# Redesigning a minibinder for a DUF2383 domain-containing protein

The target was a DUF2383 domain-containing protein from the Terrabacteria group: MVEEKELIKHIYKDSEMGSYTIEVLLKDLKDKDNKIKKYAQELLNQYQEFTKRSKEYLKCDELPKVGRLNKVGARIGINKEIEEDNSDSRIADMLIKGLSMGSIDMEKKIVDYKNVAGKDSLRLASDFQNFQKAAIEKLKEYL

The starting binder was: EDEEDLKKALKALLKALKKSGIDEDDFKELENAFDKYDDNGDDDTDYLWFIFFAPLILKRLKKK

In silico complex, binder last:
Amino acid sequence: MVEEKELIKHIYKDSEMGSYTIEVLLKDLKDKDNKIKKYAQELLNQYQEFTKRSKEYLKCDELPKVGRLNKVGARIGINKEIEEDNSDSRIADMLIKGLSMGSIDMEKKIVDYKNVAGKDSLRLASDFQNFQKAAIEKLKEYL
Amino acid sequence: EDEEDLKKALKALLKALKKSGIDEDDFKELENAFDKYDDNGDDDTDYLWFIFFAPLILKRLKKK
Repeated sequence: MVEEKELIKHIYKDSEMGSYTIEVLLKDLKDKDNKIKKYAQELLNQYQEFTKRSKEYLKCDELPKVGRLNKVGARIGINKEIEEDNSDSRIADMLIKGLSMGSIDMEKKIVDYKNVAGKDSLRLASDFQNFQKAAIEKLKEYL
Repeated sequence: EDEEDLKKALKALLKALKKSGIDEDDFKELENAFDKYDDNGDDDTDYLWFIFFAPLILKRLKKK
């Protein structure tokens, strides 16, 4: 269904953006001994799994464009934040705020597509949002 | 029109970044990314994270 693919494309793009964000963060922390690094790696692995699950529903020519403006903004923004303050608490605060924004956006997508998307796409969307919420709760431990 | 308001907000953010003394190579990269996205114009998720990060960048630039 076209509507089902739009929801899946959103999950694909958001999980890919999440993967990119965490990769930039971990690169900036490469020589640091931050405790949050292990959990950040777990977040990266989970984002990559959702990218993989989303991709299974899409043909190669249906893969959405990855947001270039978003990626450049994230790289510069994360670099500047870590340059100023690379504490676990600051990093967790930034990630929680980003995940919260993403979770709200995902909620709106679920509501918008609730009556037109298939069960598989709605379950994938619910799983992704549950992941976002669980990550927010776990990240609070580092504040 | 939410899309027109979004593009206006993005241009204002880019202008603010330029005035705040952002590195010229970084600004050029952002400007190029915006120009290509403006041609495409149909993907809200490509704006969402930039709107999140741009104020953080401006805050850090102003602390200096």

All structures and binding effects here, however plausible, were computed rather than measured.

## Leucine 10 to phenylalanine, arginine 60 to lysine

Set against the starting design, our first reference, this mutant was predicted to be a weaker binder. The binder's Leu10 had rested on target Leu69, while Arg60 had lain against target Lys80, Glu81 and Glu84, forming a salt bridge with Glu81. Lysine kept the charge with less reach, and phenylalanine added bulk, but the mutant could not be placed reliably, so the cause stayed open.

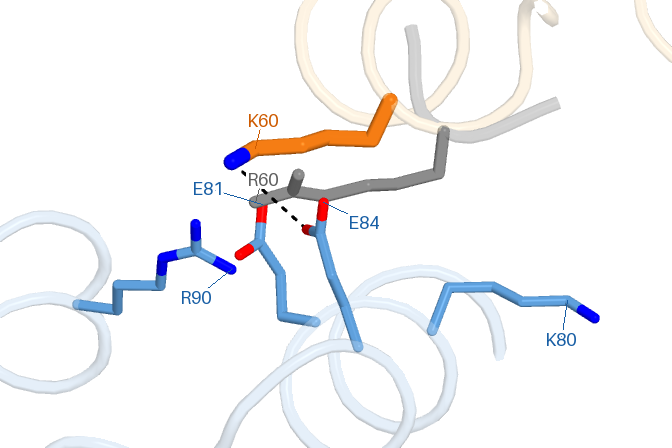
Arginine 60 to lysine, with the old side chain gray, the new one orange, and target Lys80, Glu81, Glu84 and Arg90 blue. Each close-up shows one of several predicted models, with close polar atoms joined by dashes; the text counts only contacts that most of the models share.

## Asparagine 40 to glutamine, leucine 56 to tyrosine, isoleucine 57 to tyrosine

Given these replacements, binding was expected to fall short of the reference. The binder's Asn40 and Leu56 had only grazed the target, whereas Ile57 had fitted against target Ile76 and Gly77. Two tyrosines may have crowded that surface, though no dependable complex emerged to show it.

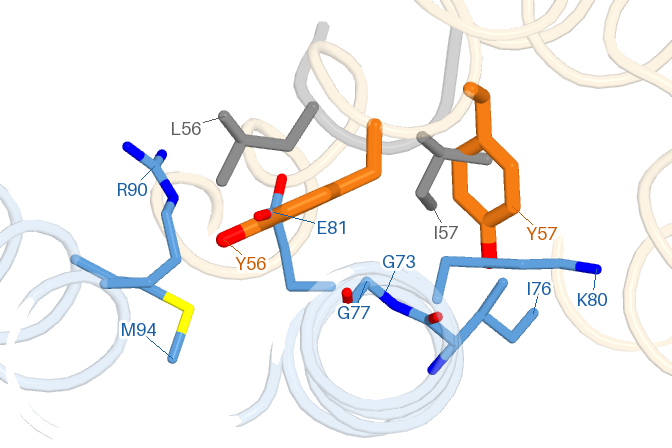
Leucine 56 and isoleucine 57 to tyrosine, overlaid on the earlier pose near target Ile76, Gly77 and Glu81.

## Tyrosine 37 to alanine

Here the prediction came out far better, and the mutant became the reference. Neither side chain at this site in the binder's second helix held a steady target contact, and binder Leu10 lost its contact with target Leu69. The contacts therefore did not explain the gain; perhaps removing the ring let the binder's helices settle differently.

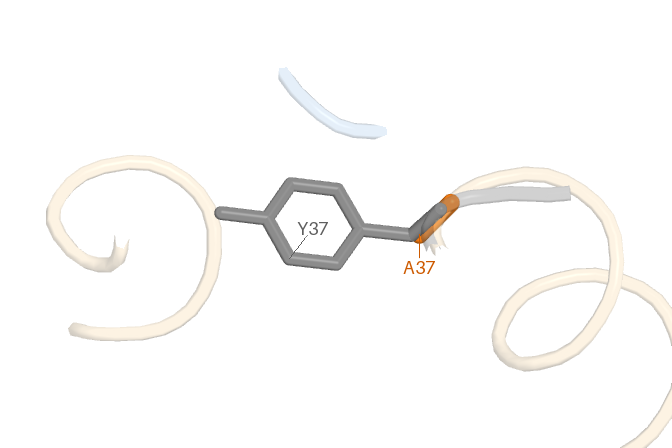
Tyrosine 37 to alanine, with no target residue near enough to draw.

## Aspartate 26 to isoleucine

This mutant was modelled to bind far worse and was dropped. Asp26, in the binder's second helix, had leaned on target Ile76, so a hydrophobic partner looked reasonable. Yet no trustworthy pose resulted. With target Arg75 and Lys80 nearby, a negative charge may have suited this spot better.

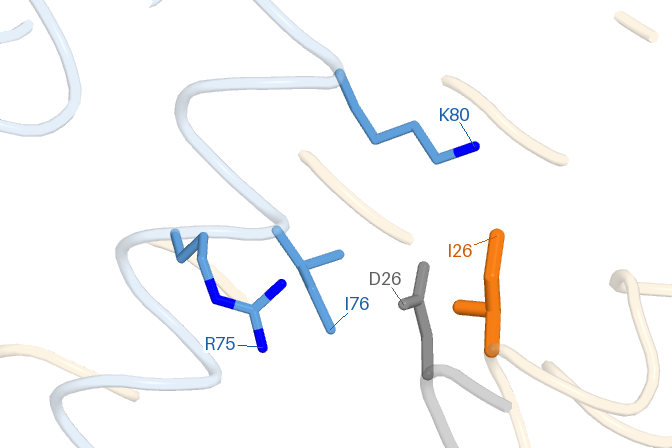
Aspartate 26 to isoleucine, beside target Arg75, Ile76 and Lys80.

## Phenylalanine 53 to tryptophan

Compared with the reference, this was a weaker predicted binder and was set aside. Phe53, in the binder's third helix, had covered target Gly73, Ala74, Gly77 and Ile78, where small residues left room for a ring. Tryptophan added a hydrogen bond to target Asn70 but left Gly77. The binder also lost Asp46's backbone hydrogen bond with target Asn70 and Leu48's contact with target Asp105, suggesting that the larger ring shifted the helix in this setting.

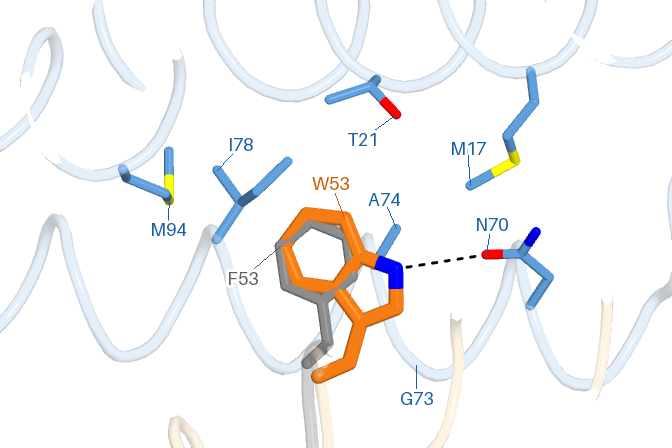
Phenylalanine 53 to tryptophan, among target Asn70, Gly73, Ala74 and Ile78.

## Leucine 56 to isoleucine

With this replacement, binding was expected to roughly equal the reference, which stayed. Leucine had brushed target Glu81 and Met94. Isoleucine sat more firmly on Glu81, but binder Arg60 stopped packing there, apparently an even trade.

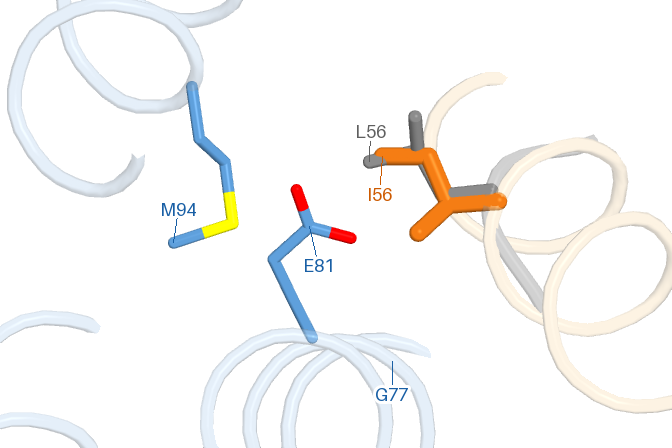
Leucine 56 to isoleucine, near target Gly77, Glu81 and Met94.

## Leucine 48 to glutamate, phenylalanine 53 to tryptophan

The computed comparison favored this mutant, and both replacements were carried forward. The binder's Trp53 now covered phenylalanine's whole patch and reached target Met94, while binder Asp26 gained a salt bridge with target Arg75. Glu48 kept leucine's contact with target Met101, despite bringing a like charge near Asp105. Since tryptophan alone had hurt the same reference, glutamate made the difference in this pairing, possibly by changing how the helix sat.

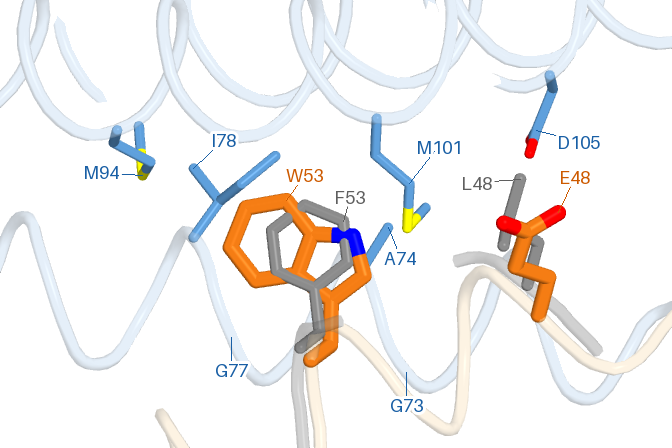
Leucine 48 to glutamate and phenylalanine 53 to tryptophan, with target Gly73, Gly77, Met94, Met101 and Asp105.

## Aspartate 44 to tryptophan, tryptophan 49 to leucine, isoleucine 57 to asparagine

This mutant was predicted to bind far worse and was discarded, its placement unresolved. The binder's Asp44 had touched target Gly67, and Trp49 had spread across target Met17, Asn70, Gly98, Met101 and Gly102. Shrinking that ring and making position 57 polar plausibly cost hydrophobic packing, but the effects could not be separated.

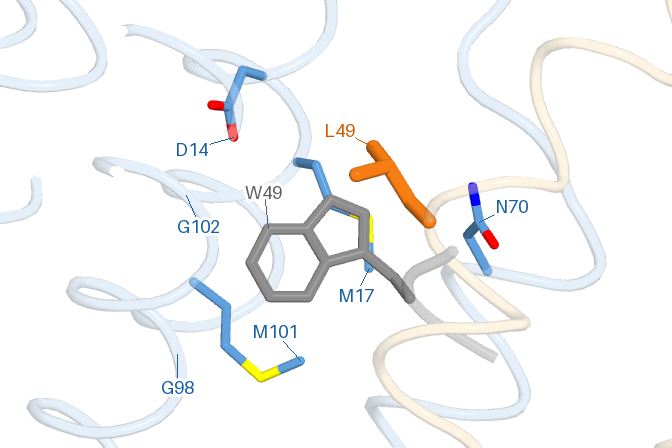
Tryptophan 49 to leucine, among target Met17, Asn70, Gly98 and Met101.

## Aspartate 46 to leucine, isoleucine 57 to alanine

Next to the reference, this was a far weaker binder in the model and was not kept. The binder's Asp46 had shared a backbone hydrogen bond with target Asn70, and Ile57 had covered target Ile76 and Gly77. Losing either the carboxylate or the nonpolar bulk could have mattered; no convincing complex was available to decide.

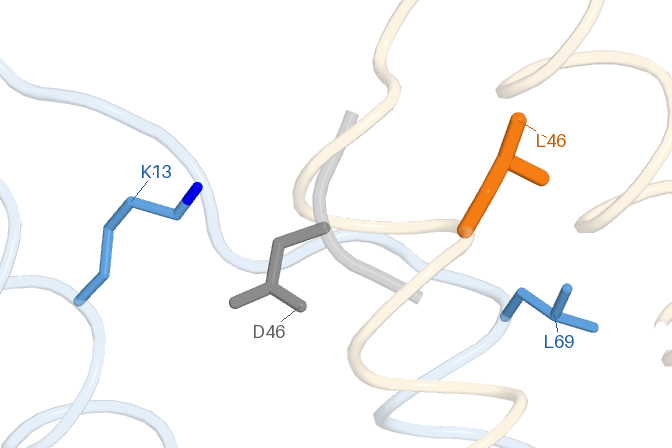
Aspartate 46 to leucine, overlaid on the earlier pose beside target Lys13 and Leu69.

## Aspartate 26 to isoleucine, tyrosine 47 to glutamine, tryptophan 49 to phenylalanine

These replacements were expected to leave binding far below the reference, which stood. In the binder, Ile26 still met target Ile76 but could not pair with Arg75, and Gln47 gave up tyrosine's contact with target Leu69. Phe49 left tryptophan's site for target Leu69 and Gly73, and backbone hydrogen bonds with target Asn70 disappeared. New packing on target Ile76 and Val66 evidently did not compensate.

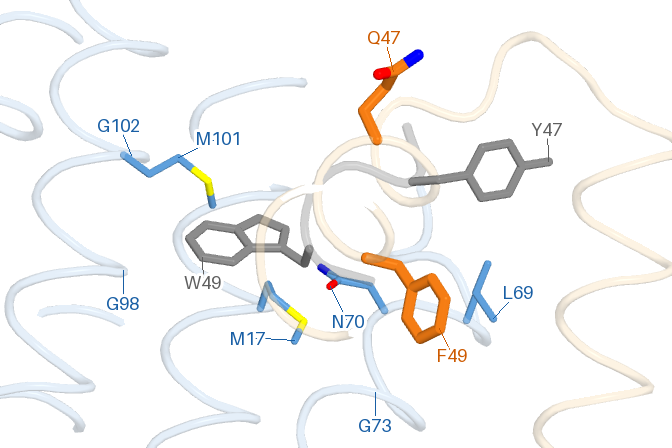
Tryptophan 49 to phenylalanine and tyrosine 47 to glutamine, near target Leu69, Asn70, Gly73 and Met101.

## Asparagine 32 to aspartate, asparagine 40 to aspartate, aspartate 42 to serine

Predicted binding improved, making this mutant the reference. None of the old residues had engaged the target steadily. Now binder Asp32 formed a salt bridge with target Arg68, Asp40 hydrogen-bonded to that arginine's backbone, and Ser42 skimmed the surface. The binder's Asp46 also made new hydrogen bonds with target Gly67 and Asn70. This polar network probably outweighed the losses, including binder Asp26's salt bridge, though no replacement was isolated.

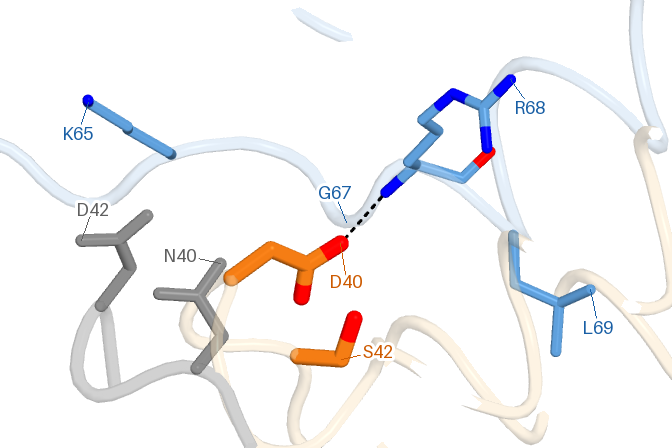
Asparagine 40 to aspartate and aspartate 42 to serine, beside target Lys65, Gly67, Arg68 and Leu69.

## Aspartate 23 to glutamate, lysine 36 to asparagine, leucine 56 to isoleucine

This mutant was computed to bind about as well, leaving the reference unchanged. Binder positions 23 and 36 had no lasting target contact before or after. Ile56 settled against target Gly77 and Glu81, perhaps offsetting the loss of binder Asp32's salt bridge with target Arg68.

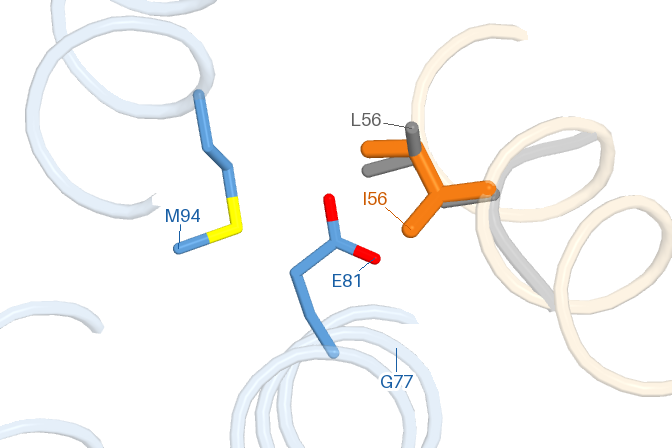
Leucine 56 to isoleucine, facing target Gly77, Glu81 and Met94.

## Glutamate 29 to asparagine, threonine 45 to valine, glutamate 48 to alanine

Against the reference, this was a far weaker predicted binder, with no reliable pose, and it was dropped. The binder's Glu29 had bridged target Arg68 and Arg75 while lying on Val72. Thr45 had only grazed target His10, and Glu48 had sat near target Asp105. Losing the salt bridges seemed the likeliest cause, although position 48 had also mattered earlier.

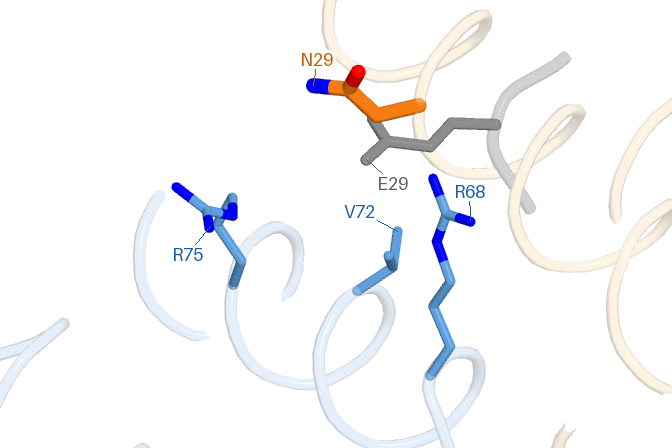
Glutamate 29 to asparagine, with target Arg68, Val72 and Arg75.

## Phenylalanine 34 to valine

With valine here, the mutant was expected to trail the reference and was not retained. Both side chains touched target Leu69, but binder Asp46 lost its hydrogen bond to target Asn70, and binder Phe50 left target Gly73. Although binder Tyr47 regained Leu69, the larger ring may have been better at holding the third helix in position.

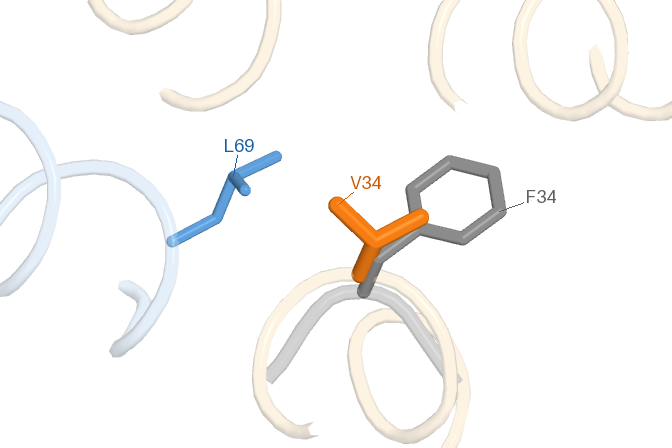
Phenylalanine 34 to valine, next to target Leu69.

## Aspartate 26 to isoleucine, lysine 36 to asparagine

The prediction was far worse, so the reference held. The binder's Ile26 kept contact with target Ile76, Asn36 just reached target Arg68, and Glu29 lost its salt bridge to that arginine. Isoleucine 26 had already done badly alone, whereas asparagine 36 had appeared in a neutral mutant, which pointed to position 26.

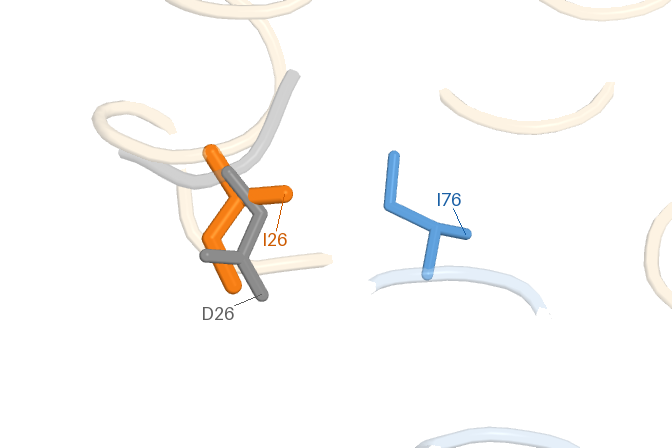
Aspartate 26 to isoleucine beside target Ile76, with the old binder overlaid on the new pose.

## Alanine 9 to isoleucine, aspartate 44 to glutamate, lysine 63 to serine

This mutant was modelled to bind better and became the reference. Binder positions 9 and 44 made no steady target contact, and position 63 only brushed target Glu84 either way. The contacts offered no explanation, though effects on the binder's own helices were possible.

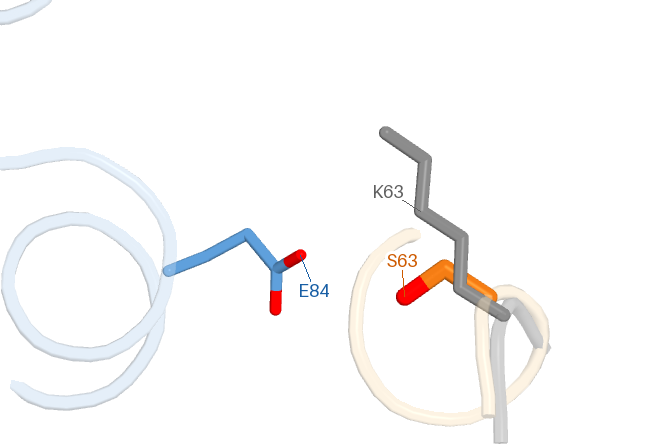
Lysine 63 to serine, near target Glu84.

## Aspartate 5 to glutamate, leucine 56 to isoleucine

Set beside the reference, this was a roughly equivalent predicted binder and was not adopted. Binder position 5 stayed out of the interface, and either side chain at 56 rested on target Glu81. The binder's Trp53 lost its contact with target Met17 and its hydrogen bond to Asn70, at no evident cost.

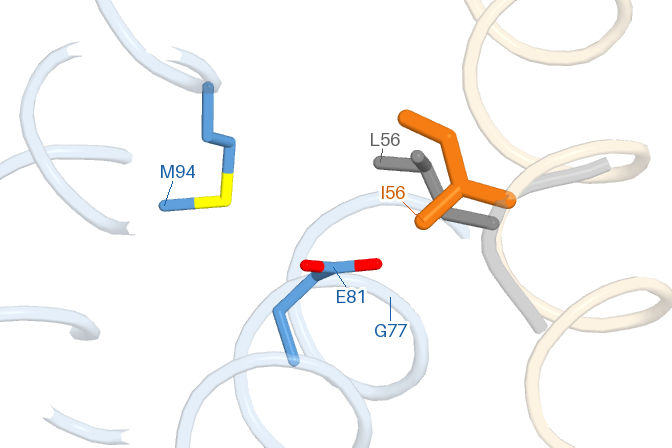
Leucine 56 to isoleucine, alongside target Gly77, Glu81 and Met94.

## What the predictions favored

The best design, predicted to bind far better than the start, was the reference that added Ile9, Glu44 and Ser63 to the earlier Asp32, Ala37, Asp40, Ser42, Glu48 and Trp53: EDEEDLKKILKALLKALKKSGIDEDDFKELEDAFDKADDDGSDETDYEWFIFWAPLILKRLKSK

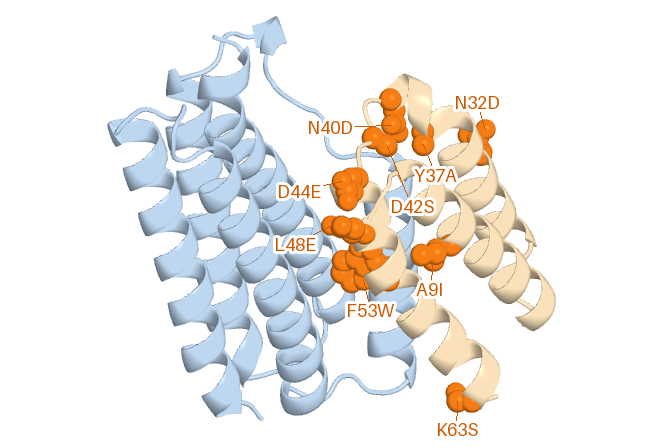
The final complex, with the target pale blue, the binder pale orange, and side chains differing from the start as orange spheres.

The predictions favored large aromatics on the binder's third helix, laid over the target's glycine- and methionine-rich surface. Trp49 and Phe52 covered target Gly98 and Met101, Phe50 met target Leu69 and Gly73, and Trp53 covered target Gly73, Ala74 and Ile78, helping only when accompanied by Glu48. The binder's Leu30, Phe34 and Ile57 extended this nonpolar face across target Leu69, Val72 and Ile76.

Around that core, they favored acidic binder residues: Asp26, Glu29, Asp32 and Asp40 along the target's Arg68 to Ile76 stretch, and Asp43 and Asp46 against target Lys13. The binder's Arg60 paired with target Glu81. Alanine was much preferred to tyrosine at binder position 37, while position 56 accepted leucine or isoleucine.

The clearest replacements to avoid in the binder were isoleucine at 26 and valine at 34. Shrinking Trp49, replacing Ile57 or Arg60, and neutralizing Glu29 or Asp46 also went with poorer predictions, although each was tried only alongside other replacements.